Client: The target is a DUF1488 domain-containing protein from Hyphomicrobiales: MSLNFPNQSRSYNASHDCVCFWGHESQFEVAFQIGSDALKRLNSTVPDDEEALLRVFDGNRVQIQKVAARAHAQKPDGFHRLSATDFG

The starting antibody Fv is: VH: EVQLVQSGAEVKKPGESLKISCKGSGYTSTFYFIGWVRQMPGKGLEWMGIIFLSDSFTRYSPSFQGQVTISADKSITTAYLQWSSLKASDTAMYYCARQSDDHFGLFDHWGQGTLVTVSS VL: DIVMTQTPLSSPVTLGQPASISCRSSQSLVDKSGFTYLYWLQQRPGQPPRLLIYEASKRYSGVPDRFSGSGAGTDFTLKISRVEAEDVGVYYCMQNLKFPLTFGGGTKVEIK

Backbone model:
């Protein structure tokens, strides 16, 4: 079964400066982080506060999930943090 | 085709209220930001604030905090800019704008502008 | 707020000649990841602004290659290699490193 994203949950993690989200592959949940630097690449028009960053995530889910799936395919057992350079 | 269509020009007197609109079309969701920009006659551009259309989350530029109200109605994909009591210094062109879904560029979609004239 | 200073305020140019516009920011526009948040907009007479250049030097889709951007840190330049009649208007630099977004004062390009 390929990786998909049925869980629409996401949360801000201040200590890691990221938004956490989760994918699903077979019976396993796969954890991802997207850094605030990556979220700024997706939308640079908003302040860098938690509430704004979560809405940048919500407005860019399709692209974020596409990039996350690519990262997982390259390193299935690796730590998954998406950074600004993952978005062009 | 993504478009932002603004309400028509307004001529008002000081002290009157006003609400101008920016209607989006050609979008697949309400999960996007709309920004407002002021351009006073013969002057440059000034950023006023932003709103997330889906839930009306707002952030204002400090110089506009408390001077205007930015709001939205997601059911008709429309953002608003509102004054409770207009001043002559509110005379300006007002633009709305948003970032394209296809690019990481800044606001590449702009409304046509709404001219607001406030005079005795 | 980051202050953006443009020079010149007005640039009268003979058709087919180059134009050069400078923009200086009060602080570096490079983020932690090395990306530069400097943009150029064009506003033709009676029209809304449109995006020309993002990331200091990248042309937005549909922008002619006679427009080029350069610079780093706090000093940036927009060049029009051969000015055409349709290039008349006001050009703004803009930063988006820190909220709120701030614009330069504008440079009017006109045909003399």

Consultant: Every structure and every verdict on binding here is computed, not measured.

Client: With each chain numbered sequentially and target residues unprefixed, the first mutant has H:F33W, H:I50N and H:R59N. H:Phe33 rests against Val46 and Arg55, H:Ile50 touches Val46, and H:Arg59 meets Pro47 and forms a salt bridge with Asp49. Do these swaps gain affinity?

Consultant: No, they reduce predicted affinity, so the starting design stays. H:Trp33 keeps the same partners, H:Asn50 hydrogen-bonds to Thr45 instead of covering Val46, and H:Asn59 retains only Pro47. The new hydrogen bonding probably cannot repay the lost salt bridge and nonpolar contact.

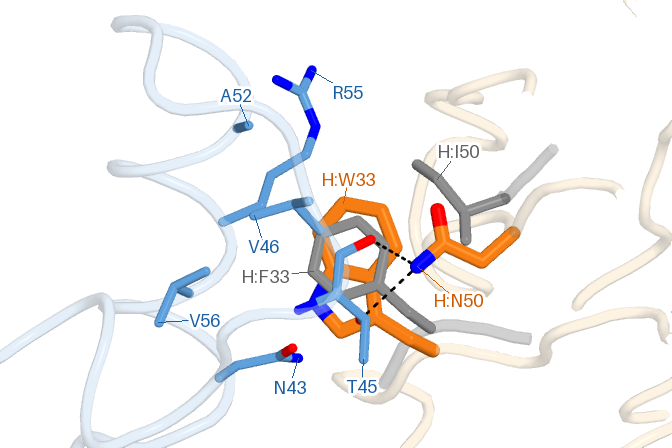
H:F33W and H:I50N are shown with old side chains gray, new ones orange, and target residues including Thr45, Val46 and Arg55 blue. Each close-up shows one of several predicted models, with close polar atoms joined by dashes; the text counts only contacts that most of the models share.

Client: Next come H:F52Y, H:G105M and L:Y37F. H:Phe52 lies against Arg55, H:Gly105 has no steady partner, and L:Tyr37 touches Lys40 and Ser44. Which binds more strongly, this mutant or the starting design?

Consultant: The starting design, by a wide predicted margin. The mutant cannot be placed reliably on the target, so no contacts explain the drop.

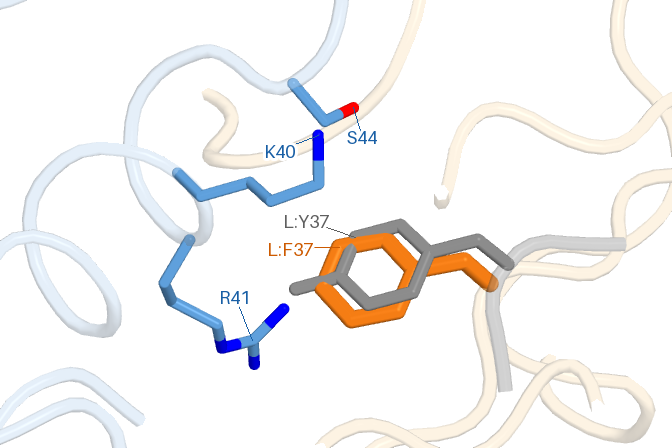
L:Y37F is shown with target Lys40, Arg41 and Ser44.

Client: Is binding gained or reduced with H:F57H, H:F104N and L:Y39L? H:Phe57 covers Glu51, Ala52 and Arg55; H:Phe104 meets Arg41, Leu42, Gln63 and Phe87; L:Tyr39 grazes Ser44.

Consultant: Greatly reduced in the prediction, with no dependable binding arrangement. Making both phenylalanines polar may remove useful hydrophobic packing, though no swap is isolated.

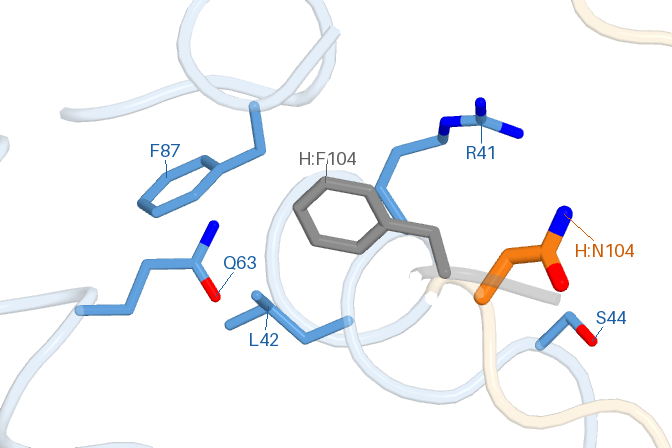
H:F104N is shown among target Arg41, Leu42, Gln63 and Phe87.

Client: Take H:F52Y, L:N96F and L:K98Q. H:Phe52 contacts Arg55, L:Asn96 hydrogen-bonds to Ser44 and, through its backbone, Lys40, and L:Lys98 makes no lasting contact. Is this mutant a poorer binder than the best design so far?

Consultant: Yes, it is predicted to be far poorer, and its placement is uncertain. Phenylalanine at L:96 has no side-chain group for hydrogen bonding and may crowd Ser44.

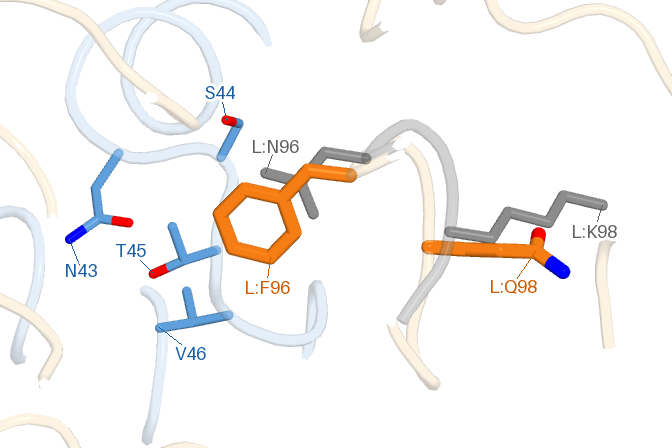
L:N96F and L:K98Q are overlaid on the earlier design's pose near target Asn43, Ser44, Thr45 and Val46.

Client: H:F57I and L:F99T replace the ring against Glu51, Ala52 and Arg55 and the ring against Val46 and Pro47, respectively. Do they raise affinity?

Consultant: No, computed affinity falls sharply, and no trustworthy complex emerges. The smaller side chains may cover these patches less well, but their effects cannot be separated.

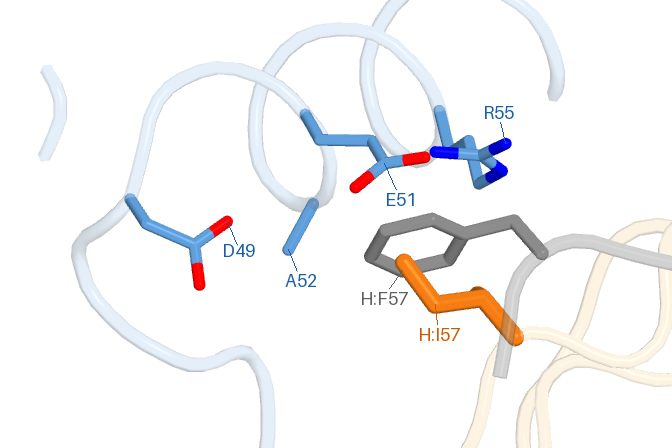
H:F57I is shown beside target Asp49, Glu51, Ala52 and Arg55.

Client: Consider H:F31N, H:F52Y and L:N96F. H:Phe31 touches Asp58, H:Phe52 touches Arg55, and L:Asn96 bonds to Lys40 and Ser44. How does this rank against the best design so far?

Consultant: The starting design is expected to bind much more strongly, and the mutant has no clear docking position. H:F52Y and L:N96F again appear together in a loss, making both suspect without showing which matters.

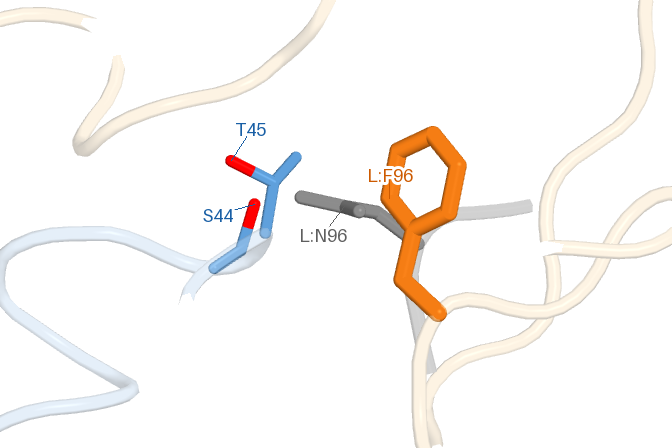
L:N96F is shown next to target Ser44 and Thr45.

Client: Is binding gained or reduced with H:Q99R and L:F99Q? H:Gln99 hydrogen-bonds to the Leu42 backbone and touches Asn43, while L:Phe99 lies over Val46 and Pro47.

Consultant: Gained, as modelled, and both swaps carry forward. H:Arg99 keeps the old contacts, packs against Leu42 and adds a hydrogen bond to Asn60. L:Gln99 preserves its packing and bonds to the Val46 backbone. H:Gly105 now makes backbone-to-backbone hydrogen bonds with Arg41, Leu42 and Ser44, although H:Asp55 loses its packing against Arg55. Better pairing with the polar groups in and beside this target loop probably explains the gain.

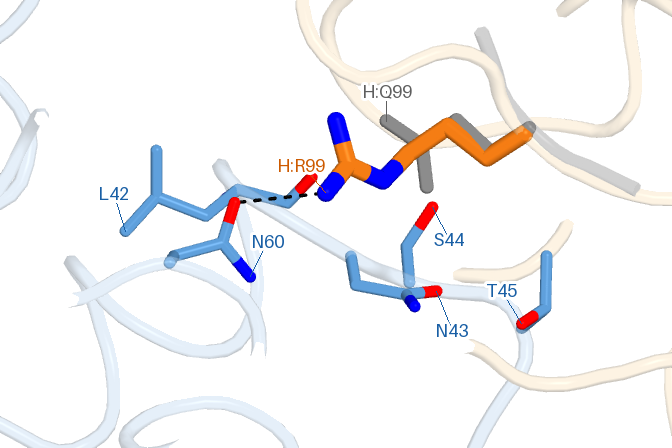
H:Q99R is shown with target Leu42, Asn43 and Asn60.

Client: Now H:F104L, H:G105S and L:Q99L. H:Phe104 currently meets Arg41, Leu42, Phe87 and Gly88, and H:Gly105 and L:Gln99 make the bonds you just described. Does this mutant bind more poorly?

Consultant: Yes, far more poorly by prediction, so it is dropped. H:Leu104 keeps those partners except Gly88, H:Ser105 only brushes the stretch from Lys40 to Ser44, and L:Leu99 touches Thr45, Val46 and Pro47 without hydrogen bonding. H:Arg99 also loses its Asn43 packing. The missing hydrogen bonds are a plausible cause, but the result belongs to the combination.

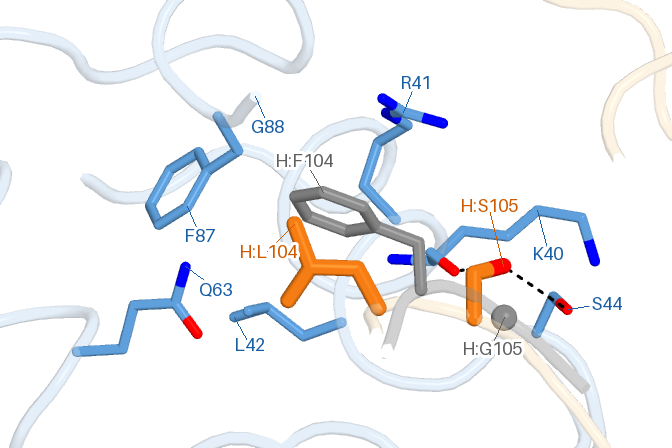
H:F104L and H:G105S are shown with target Arg41, Leu42, Ser44 and Phe87.

Client: What about H:F31L, H:G105S and L:N96Q? H:Phe31 touches Asp58, H:Gly105 bonds to Arg41, Leu42 and Ser44, and L:Asn96 bonds to Lys40 and Ser44. Is this a gain in affinity?

Consultant: Yes, predicted affinity improves, and this becomes the best design so far. H:Leu31 still touches Asp58, and L:Gln96 still bonds to Lys40 and Ser44, though no longer to the Ser44 backbone. H:Ser105 rests against Ser44 without glycine's hydrogen bonds. These contacts don't explain the gain, but H:G105S evidently can be accommodated alongside different swaps.

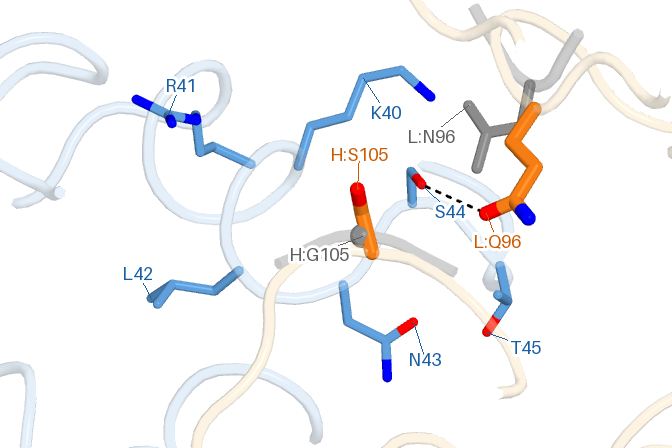
H:G105S and L:N96Q are shown along the target stretch from Lys40 to Thr45.

Client: Then H:H103E and H:F104I. H:His103 skims Leu42, and H:Phe104 sits against Arg41, Leu42, Phe87 and Gly88. Which is stronger, this mutant or the best design so far?

Consultant: The mutant appears stronger in the prediction, so both swaps are kept. H:Glu103 lightly touches Leu42 and Gln63, and H:Ile104 retains Arg41 and Phe87. Framework residue H:Trp47 gains contact with Thr45, while L:Gln99 loses its bond to Val46. A small shift in seating may help, though the cause is unclear. Position H:104 apparently doesn't require a ring.

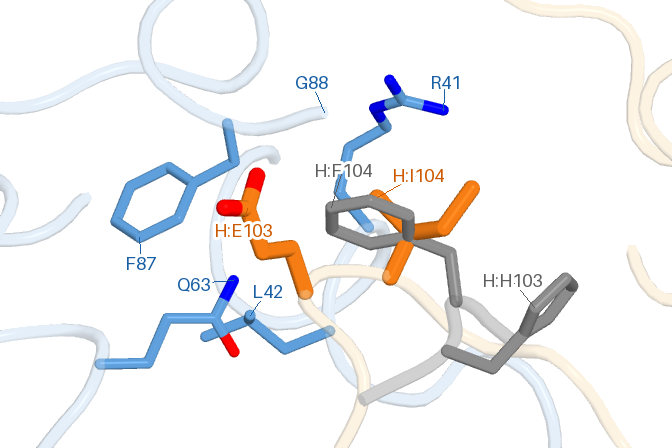
H:F104I and H:H103E are shown near target Arg41, Leu42, Gln63 and Phe87.

Client: Is binding gained or reduced with H:S105W and L:E55D? H:Ser105 now hydrogen-bonds to Ser44 and the Arg41 backbone and nestles against Asn43. L:Glu55 forms a salt bridge with Arg41.

Consultant: Predicted binding is much reduced, with no reliable complex. Tryptophan is probably too large for serine's niche, and the shorter aspartate may struggle to reach Arg41.

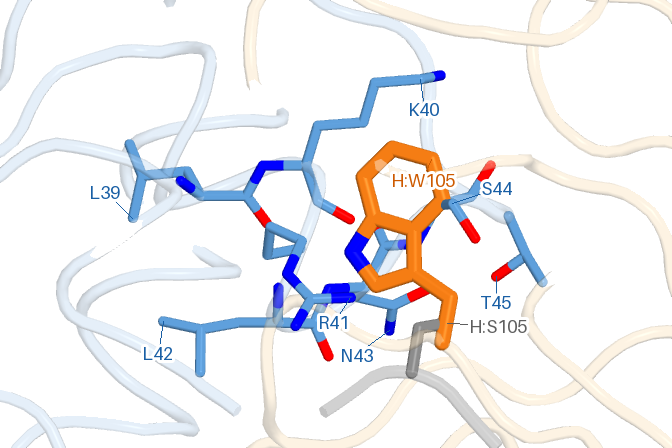
H:S105W is overlaid on the earlier design's pose beside target Arg41, Asn43 and Ser44.

Client: Another mutant pairs H:S105F with L:Y37F. The serine engages Arg41, Asn43 and Ser44, and the tyrosine lies against Lys40 and Ser44. Is it a poorer binder than the best design so far?

Consultant: Yes, a far poorer one as computed, with its position unresolved. Bulk at H:105 is again a likely problem, though L:Y37F also appears in an earlier loss and may contribute.

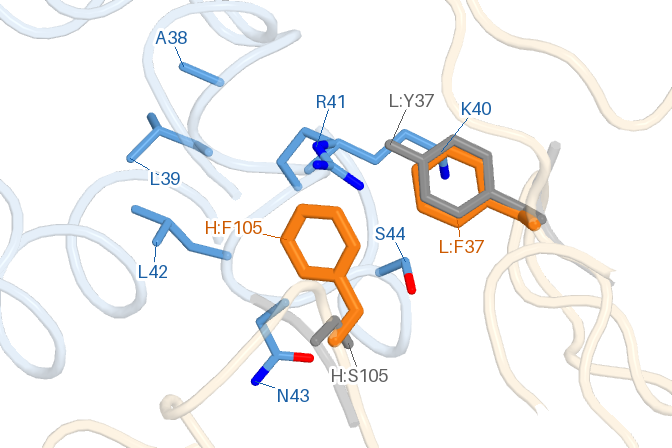
H:S105F and L:Y37F are superimposed on the earlier design's pose near target Lys40, Arg41 and Ser44.

Client: Do H:F33M and H:E103D improve affinity? H:Phe33 now spans Val46, Arg55 and Val56, while H:Glu103 only grazes Leu42 and Gln63.

Consultant: No, modelled affinity drops steeply, and the mutant finds no convincing fit. Flexible methionine may replace a flat ring poorly against those valines, but an effect of H:E103D cannot be excluded.

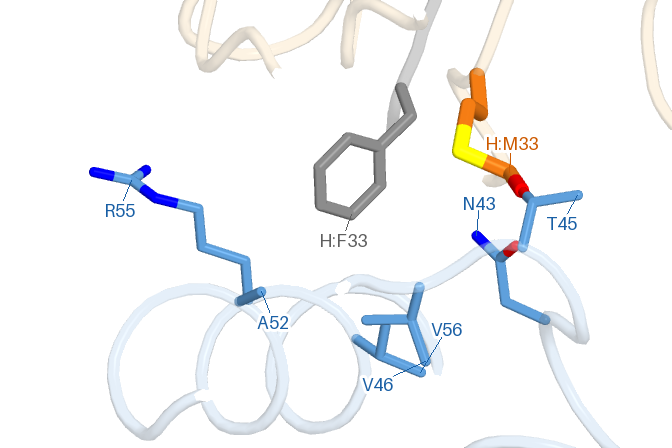
H:F33M is shown with target Val46, Arg55 and Val56.

Client: Rank H:L31H, H:F33Q and L:D31S together against the best design so far. H:Leu31 touches Asp58, H:Phe33 covers Val46, Arg55 and Val56, and L:Asp31 just reaches Lys40.

Consultant: The best design so far is predicted to bind much more strongly. The mutant's contacts are too uncertain to read, but polar glutamine plausibly suits the valines less well than phenylalanine does.

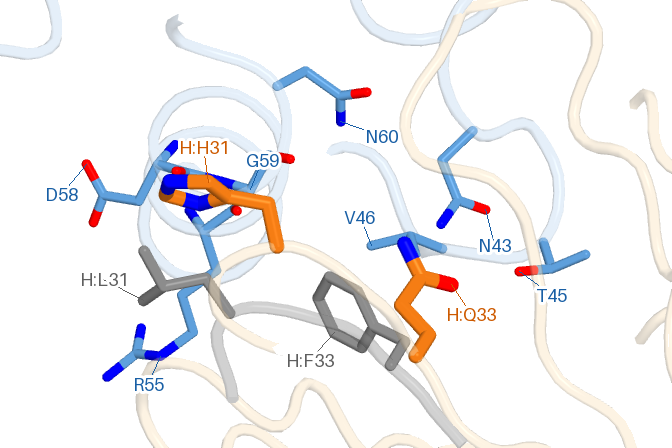
H:F33Q and H:L31H are overlaid on the earlier design's pose near target Val46, Arg55 and Asp58.

Client: With H:F33M, H:F57Q and H:S105N, is binding gained or reduced? H:Phe33 covers Val46, Arg55 and Val56; H:Phe57 covers Glu51, Ala52 and Arg55; H:Ser105 bonds to Arg41 and Ser44.

Consultant: Heavily reduced, by prediction, without a credible bound arrangement. Removing both rings around Arg55 may weaken packing along that helix, and asparagine may be too big at H:105.

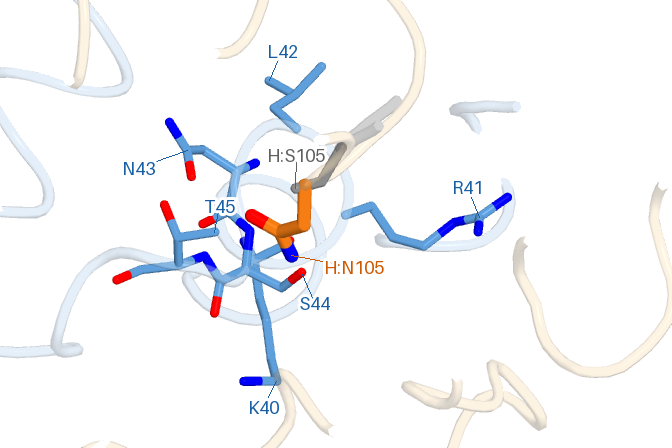
H:S105N is superimposed on the earlier design's pose with target Arg41, Asn43 and Ser44.

Client: Consider H:R59G and H:S105F. H:Arg59 touches Pro47 and forms salt bridges with Asp49 and Glu51, while H:Ser105 engages Arg41, Asn43 and Ser44. Is this mutant a poorer binder?

Consultant: Yes, it is expected to be far poorer, and it cannot be positioned with confidence. Glycine gives up the charge pairing, and phenylalanine probably crowds the target loop. Either could account for the loss.

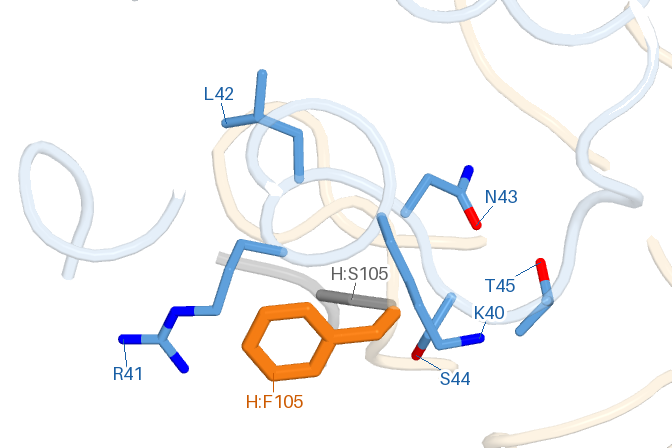
H:S105F is overlaid on the earlier design's pose along target Lys40 to Thr45.

Client: Which design is best overall?

Consultant: The one carrying H:F31L, H:Q99R, H:H103E, H:F104I, H:G105S, L:N96Q and L:F99Q. It is predicted to bind far better than the start, with a confidently modelled interface: VH: EVQLVQSGAEVKKPGESLKISCKGSGYTSTLYFIGWVRQMPGKGLEWMGIIFLSDSFTRYSPSFQGQVTISADKSITTAYLQWSSLKASDTAMYYCARRSDDEISLFDHWGQGTLVTVSS VL: DIVMTQTPLSSPVTLGQPASISCRSSQSLVDKSGFTYLYWLQQRPGQPPRLLIYEASKRYSGVPDRFSGSGAGTDFTLKISRVEAEDVGVYYCMQQLKQPLTFGGGTKVEIK

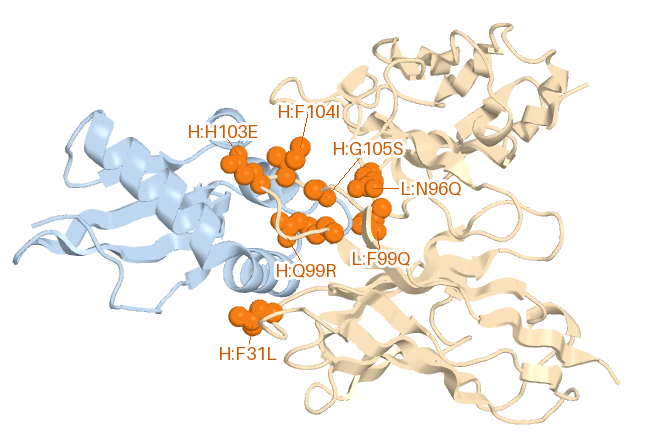
The whole final complex is shown with the target pale blue, the binder pale orange, and side chains that differ from the start as orange spheres.

Client: What does this target want from a binder?

Consultant: The predictions favor hydrogen-bonding partners along Lys40 to Thr45, where a target helix runs into a loop. That means a small residue such as serine at H:105, glutamines at L:96 and L:99, and arginine at H:99, which also reaches Asn60.

Around these, they favor hydrophobic cover: phenylalanines at H:33, H:52 and H:57 around Arg55, H:Ile50 on Val46, and H:Ile104 against Arg41 and Phe87, with L:Tyr37 kept against Lys40 and Ser44. Complementary charges complete the interface, with H:Arg59 facing Asp49 and Glu51, H:Asp55 facing Arg55, and L:Glu55 facing Arg41.

They disfavor bulky residues at H:105, phenylalanine at L:96, replacing the rings around Arg55, and removing or shortening the side chains that form salt bridges. Because every mutant combines swaps, each of these single-position preferences remains an inference.